Engineer: The target is a bacterial glutamyl-tRNA amidotransferase, possibly just one domain of it: MLRERFTQELKDAMRAGEKRKLATIRLIQSALKDKDIELRGAGKGEASDEEILAMLQKMIKQRQESATIYAENNRDELAAQENEEAAIITSFLPKQLDESEMRAAIEAEIAEQGASSMKDMGKVIGGLRGKYAGRMDFGKASGVVKEMLSG

The starting design is an 84-residue minibinder: SKRKERFLKALKELLKVLNEIEKKGDKDEKKAAKEAKKELFKLAEAVKKDASKDKIIDKAVALNAAVIDVELYQKLALKRKLSQ

Predicted structure:
Amino acid sequence: MLRERFTQELKDAMRAGEKRKLATIRLIQSALKDKDIELRGAGKGEASDEEILAMLQKMIKQRQESATIYAENNRDELAAQENEEAAIITSFLPKQLDESEMRAAIEAEIAEQGASSMKDMGKVIGGLRGKYAGRMDFGKASGVVKEMLSG
Amino acid sequence: SKRKERFLKALKELLKVLNEIEKKGDKDEKKAAKEAKKELFKLAEAVKKDASKDKIIDKAVALNAAVIDVELYQKLALKRKLSQ
Repeated sequence: MLRERFTQELKDAMRAGEKRKLATIRLIQSALKDKDIELRGAGKGEASDEEILAMLQKMIKQRQESATIYAENNRDELAAQENEEAAIITSFLPKQLDESEMRAAIEAEIAEQGASSMKDMGKVIGGLRGKYAGRMDFGKASGVVKEMLSG
Repeated sequence: SKRKERFLKALKELLKVLNEIEKKGDKDEKKAAKEAKKELFKLAEAVKKDASKDKIIDKAVALNAAVIDVELYQKLALKRKLSQ
């Protein structure tokens, strides 16, 4: 699914002469190959769609952080490049949950799991990762889960 | 044309790099470089024969995948040397 999409979008970028998009998709394919080899070394198969989406989210976050640093150091051209790459990678993610949708999903998962304390954090986050792969920031979600389970 | 000439020149430069890896690399690097050379020659032939744009793009995609493998095994080989 996502792997076929990467290949098709690579072809389209080549056809359209979109150099930045082509380079960014190549970065995705390189990272995916690294991930597949890592998993194979651990006795697992190729990266799943869930694992690919998590990889893409990490790549986006890294570029957003770099863009902030470049902007703070008056390197606006480099910041713009990072933001452009992040936007291209984001185009492969499914539709994102907004803040209220994320909070509702967390509440529903806590209720479904019967979660009542911090010891349940892992199973709540695990369920959310399975249902909302690529649709929410799980670092932020973890903070919200902690808030709700502490109250 | 000038675009065709520049493209074939870029493939020639890549071939020099792959030949060096095939000569000096470890077992995995050499194998990956050999496979990348196969795809490079298929692409170069298609370009020289003025194959359709779609055929050229398909072969470029295949070369891209093979070069990603070369880069991976170079990275792994470097990690092994640094960990010794």

Where do they meet?

Analyst: The binder's third helix lies against a helical site on the target. Binder residues Ile57, Ala60 and Val61 cover a patch formed by the target's Leu10, Lys11, Met14 and Arg15, with salt bridges alongside. Further on, binder Asn64 hydrogen-bonds to target Arg26 and Gln29, and the helix continues past target Lys33, Asp34 and Ile37. All structures and outcomes here are computed, and none has been checked by experiment.

Engineer: Call the best design so far the template. How does round 1 fare, with phenylalanine in place of Asp54, asparagine in place of Asp69 and lysine in place of Glu71?

Analyst: It scores far below the template. The original acids form salt bridges with the target's Arg15, Lys33 and Arg26, respectively, and the variant has no reliable pose. Losing negative charge opposite a basic surface is a likely cause, though no single substitution can be blamed.

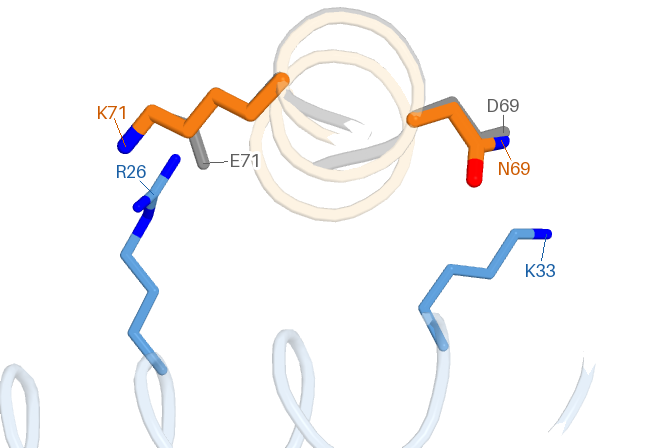
Asn69 and Lys71 (orange) replace Asp69 and Glu71 (gray), overlaid on the earlier pose beside target Arg26 and Lys33 (blue). In every panel, a dashed line is a polar contact in that particular model; the text goes by what most predictions agree on, which may be fewer bonds.

Engineer: Round 2 puts glutamine in place of Ile57.

Analyst: That is predicted to be very damaging. Isoleucine rests against the target's Lys11, Met14 and Arg15, whereas glutamine leaves the binder's placement uncertain. A polar amide probably suits methionine and the hydrocarbon stems of lysine and arginine poorly.

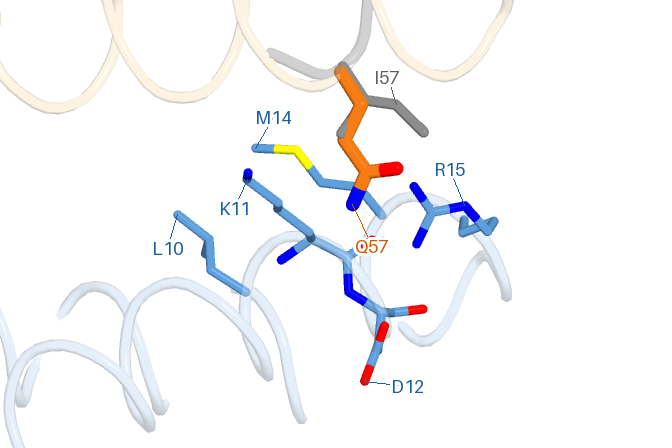
Glutamine in place of Ile57, overlaid on the earlier pose near target Lys11, Met14 and Arg15.

Engineer: What about arginine in place of Ile57, glutamine in place of Asp69 and aspartate in place of Leu72?

Analyst: Together they bring a large predicted loss. In the template, these positions supply the packing around target Met14, a salt bridge to target Lys33, and leucine's contact with target Lys33 and Ile37. No dependable complex emerges, perhaps because two hydrophobic side chains become charged, but the effects cannot be separated.

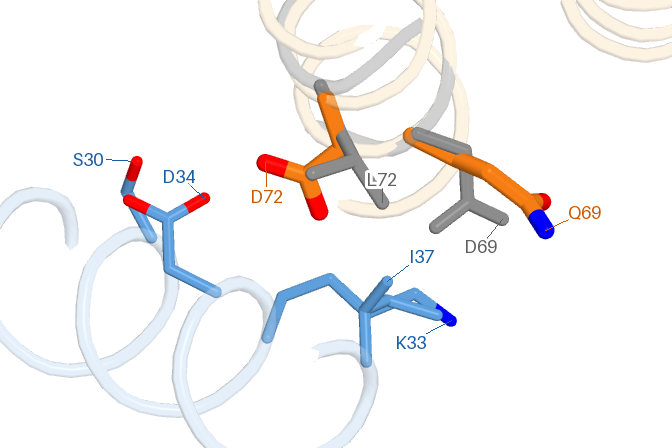
Aspartate in place of Leu72 and glutamine in place of Asp69, overlaid on the earlier pose near target Lys33, Asp34 and Ile37.

Engineer: And aspartate in place of Ile57, alone?

Analyst: It is computed to be highly unfavorable. The model no longer settles on an arrangement, plausibly because a short, charged side chain cannot reproduce isoleucine's cover of target Met14, even with basic residues nearby.

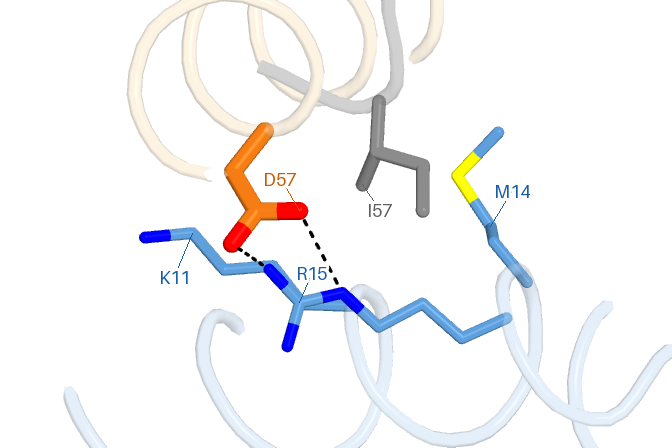
Aspartate in place of Ile57, with target Lys11, Met14 and Arg15.

Engineer: Round 5 has tyrosine in place of Ile68.

Analyst: This scores far below the template. Ile68 nestles against the target's Gln29 and Lys33, and a bulky ring may not fit there, although the variant gives no trustworthy structure to confirm that.

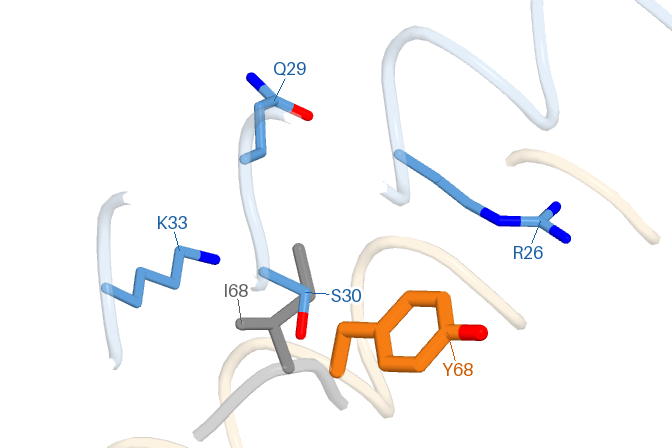
Tyrosine in place of Ile68, among target Arg26, Gln29, Ser30 and Lys33.

Engineer: How does methionine do in place of Ile57?

Analyst: It is predicted to be strongly deleterious. Isoleucine's fit against target Lys11, Met14 and Arg15 gives way to an uncertain pose. Since methionine is also hydrophobic, but longer and more flexible, shape appears to matter too.

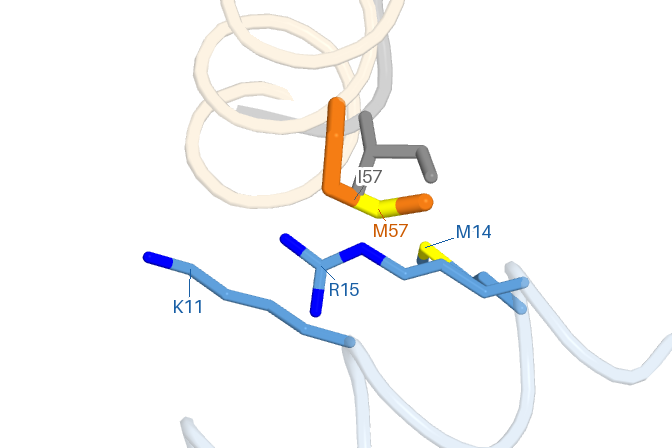
Methionine in place of Ile57, beside target Lys11, Met14 and Arg15.

Engineer: Round 7 uses arginine in place of Ile68.

Analyst: The predicted loss is large, and the binder cannot be placed reliably. Arginine would bring positive charge close to target Arg26 and Lys33, where isoleucine offers nonpolar packing, so both repulsion and size could contribute.

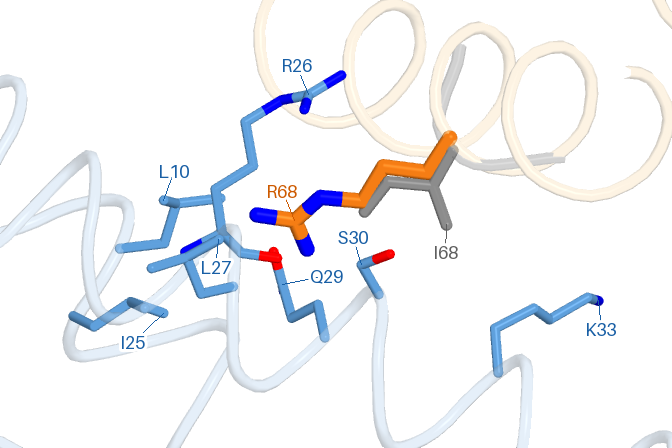
Arginine in place of Ile68, overlaid on the earlier pose near target Arg26, Gln29 and Lys33.

Engineer: And valine in place of Ile68?

Analyst: That too scores far below the template, without a convincing pose. Valine is only one carbon smaller, yet may fall short of target Gln29 and Lys33. Taken with tyrosine and arginine, it suggests a position closely fitted to isoleucine.

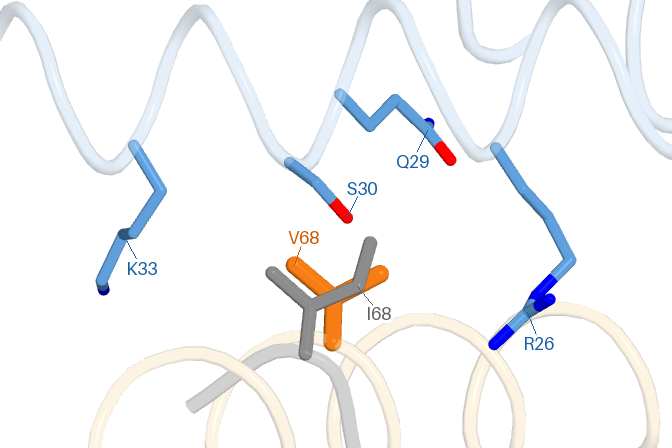
Valine in place of Ile68, with target Arg26, Gln29, Ser30 and Lys33.

Engineer: What happens with tyrosine in place of Glu71?

Analyst: The substitution is predicted to be severely damaging. Glutamate pairs with the target's Arg26, and neutral tyrosine cannot form that salt bridge, which may be why the modelled complex becomes doubtful.

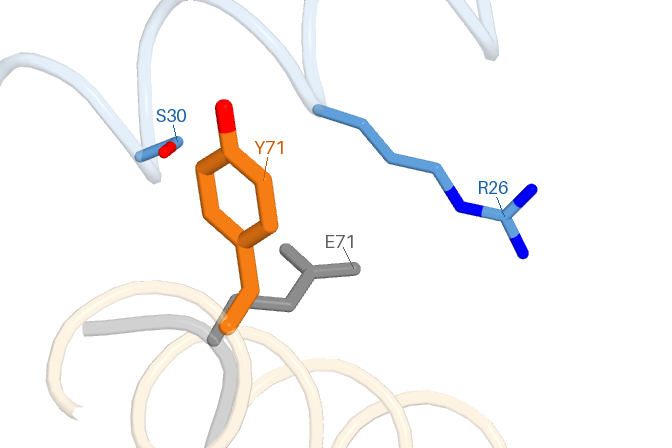
Tyrosine in place of Glu71, near target Arg26 and Ser30.

Engineer: Round 10 puts arginine in place of Lys75.

Analyst: It is predicted to be beneficial, and this variant becomes the template. Arginine keeps lysine's salt bridge to target Asp34 and adds a hydrogen bond to target Ser30. Its broad guanidinium group can reach neighboring partners at once, which probably helps.

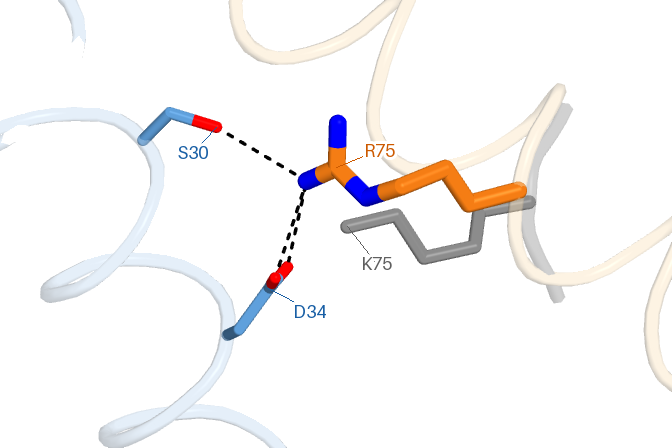
Arginine in place of Lys75, with target Ser30 and Asp34.

Engineer: Next come glutamate in place of Lys23, lysine in place of Glu45 and alanine in place of Val61.

Analyst: The set scores above the template, and all three carry forward. Binder positions 23 and 45, in the first and second helices, have no lasting target contact before or after. Val61 touches target Leu10, Lys11 and Met14, while alanine reaches only Lys11. The contacts do not explain the gain.

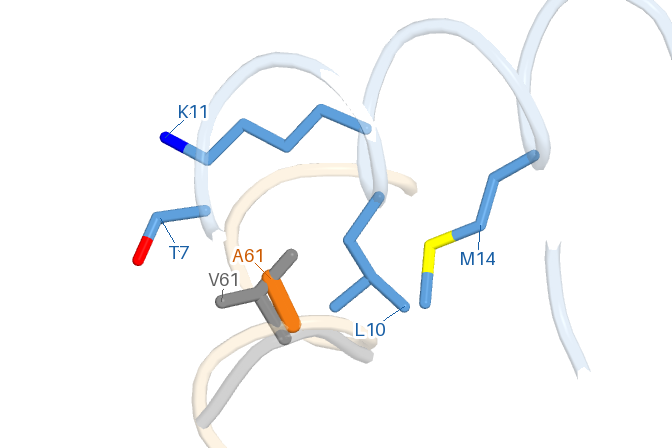
Alanine in place of Val61, near target Thr7, Leu10, Lys11 and Met14.

Engineer: What of glutamine in place of Glu39?

Analyst: It is predicted to be neutral, so the template stands. Neither residue at this second-helix position steadily engages the target.

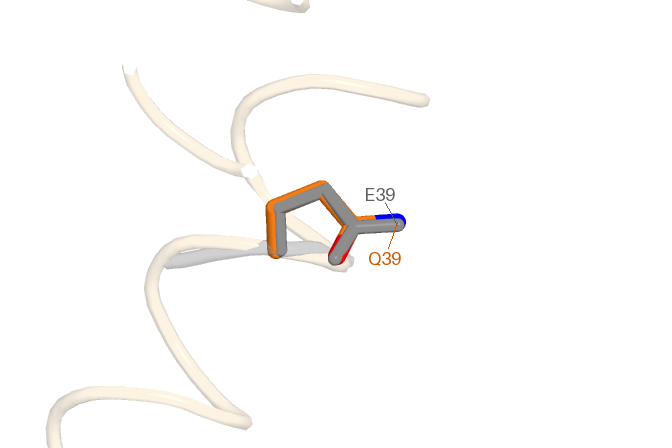
Glutamine in place of Glu39, with no target residue close enough to draw.

Engineer: Round 13 has alanine in place of Leu72.

Analyst: This is computed to be favorable and joins the template. Alanine keeps leucine's contact with target Lys33 but gives up target Ile37. The binder's Tyr73 now leans on that Ile37 and hydrogen-bonds to target Arg40, while binder Asp69 adds packing against Lys33. The smaller side chain seems to let its neighbors approach the target.

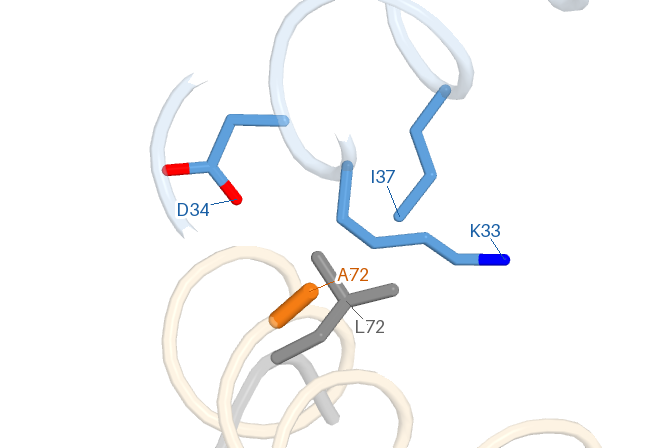
Alanine in place of Leu72, beside target Lys33, Asp34 and Ile37.

Engineer: And arginine in place of Lys53?

Analyst: It scores about level with the template and is not kept. Either residue lies against target Arg15 and hydrogen-bonds to its backbone. The bond from binder Tyr73 to target Arg40 disappears, hinting that it is dispensable.

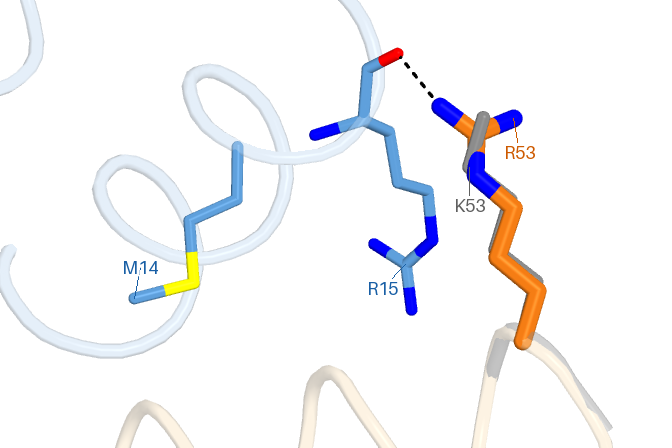
Arginine in place of Lys53, with target Met14 and Arg15.

Engineer: Round 15 puts valine back in place of Ala61.

Analyst: The reversal is predicted to be neutral, and alanine stays. Valine regains target Leu10 and Met14 in addition to Lys11, with no evident benefit. This also cautions against crediting alanine for round 11.

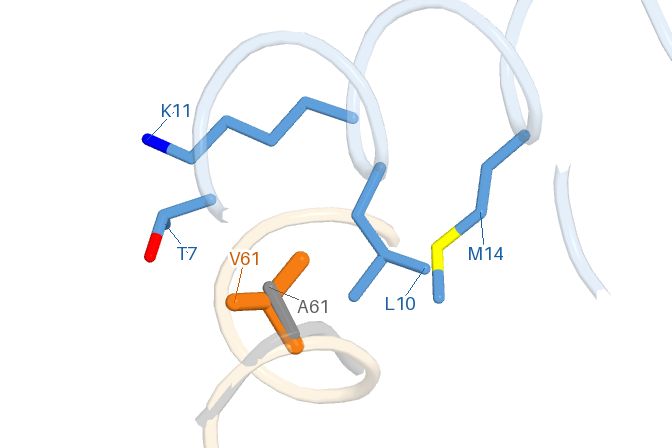
Valine in place of Ala61, near target Thr7, Leu10, Lys11 and Met14.

Engineer: How about histidine in place of Ala72, leucine in place of Tyr73 and methionine in place of Gln74?

Analyst: That combination is a predicted loss. Histidine extends alanine's contact with target Lys33 to Asp34 and Ile37, hydrogen-bonding to Asp34. However, Leu73 loses tyrosine's hold on target Ile37 and Arg40, and position 74 makes no steady contact either way. Losing the tyrosine may outweigh what histidine adds, though neither substitution is isolated.

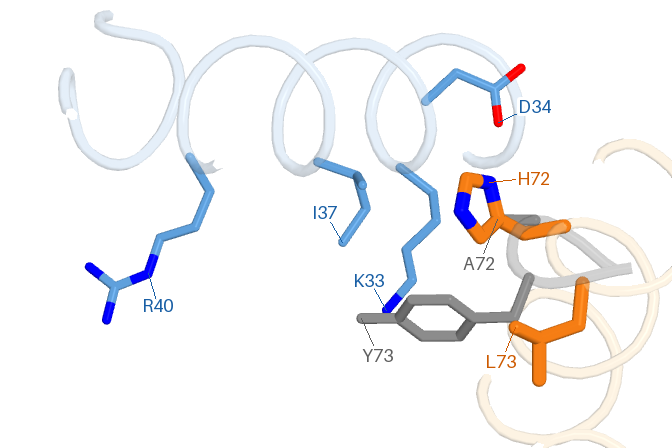
Histidine in place of Ala72 and leucine in place of Tyr73, with target Lys33, Asp34, Ile37 and Arg40.

Engineer: Round 17 uses glutamate in place of Ile57.

Analyst: It is computed to be strongly unfavorable, with no credible pose. As with aspartate, any attraction to target Lys11 and Arg15 apparently cannot replace isoleucine's packing on them and on Met14.

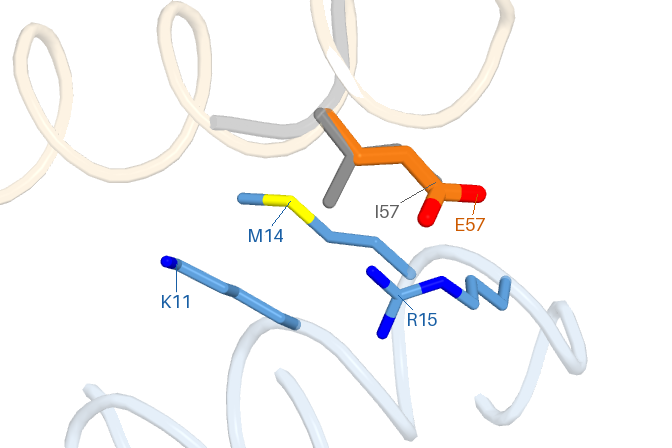
Glutamate in place of Ile57, overlaid on the earlier pose near target Lys11, Met14 and Arg15.

Engineer: And valine in place of Ile57?

Analyst: Valine is predicted to be tolerated, scoring about the same, so the template keeps isoleucine. Both touch target Lys11, Met14 and Arg15. Unlike methionine, both branch at the beta carbon, suggesting that this patch prefers a compact, branched hydrophobic residue.

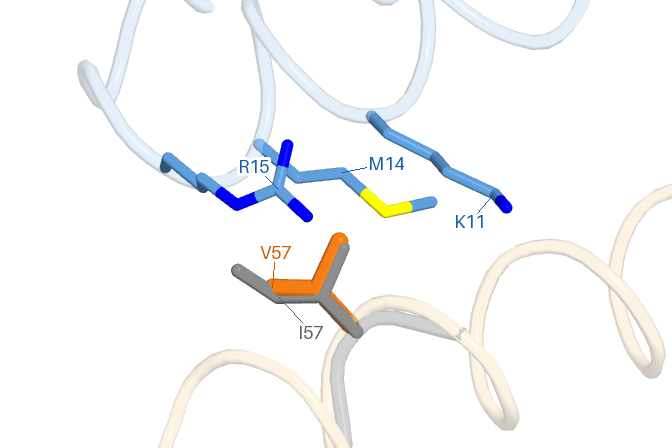
Valine in place of Ile57, beside target Lys11, Met14 and Arg15.

Engineer: Round 19 combines lysine in place of Ile57, leucine in place of Asp58 and leucine in place of Ala61.

Analyst: It scores far below the template, and the binder sits differently. Position 57 loses steady contact, Leu58 meets target Met14 where aspartate bridged to target Lys11, and position 61 moves from Lys11 to target Gly17 and Lys19. The substitutions probably disrupt the original fit, but their separate shares are unknown.

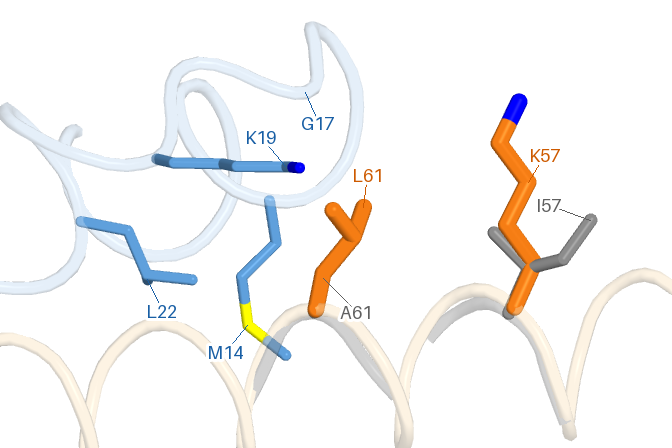
Leucine in place of Ala61 and lysine in place of Ile57, with the old binder overlaid on the new pose near target Met14, Gly17, Lys19 and Leu22.

Engineer: Which design ranks highest overall?

Analyst: The template from round 13: SKRKERFLKALKELLKVLNEIEEKGDKDEKKAAKEAKKELFKLAKAVKKDASKDKIIDKAAALNAAVIDVEAYQRLALKRKLSQ

It carries Glu23, Lys45, Ala61, Ala72 and Arg75, scores far above the start, and has a confidently predicted interface.

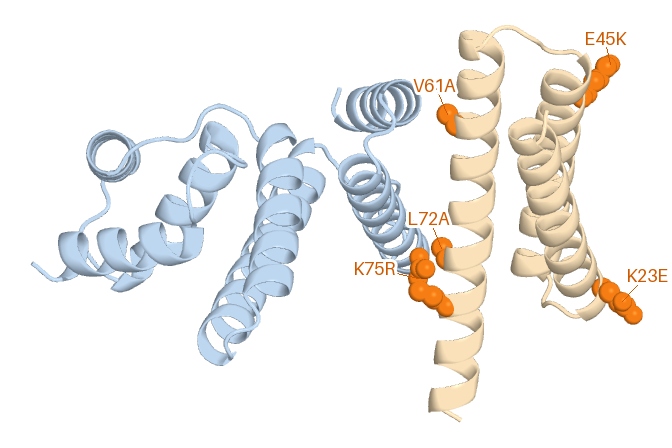
The final complex, with the target pale blue, the binder pale orange and the side chains that differ from the start as orange spheres.

Engineer: So what does this target want from a binder?

Analyst: The predictions favor a helix with two closely fitted hydrophobic anchors. One is isoleucine or valine at binder position 57, against target Lys11, Met14 and Arg15. The other is isoleucine at 68, against target Gln29 and Lys33. Between them, binder Ala60 and Asn64 also make contact, though alternatives are untested.

Around the anchors, the favored design matches the target's charges. Its Asp54, Asp58, Asp69 and Glu71 face target Arg15, Lys11, Lys33 and Arg26, respectively, with only Glu71 tested alone. Arginine is preferred to lysine at 75, opposite target Asp34. Alanine is preferred to leucine at 72, apparently letting binder Tyr73 reach target Ile37. Position 61 accepts alanine or valine, and 53 accepts lysine or arginine.

The predictions argue against polar, charged or long flexible residues at 57, against either enlarging or trimming Ile68, and against giving up the acid at 71.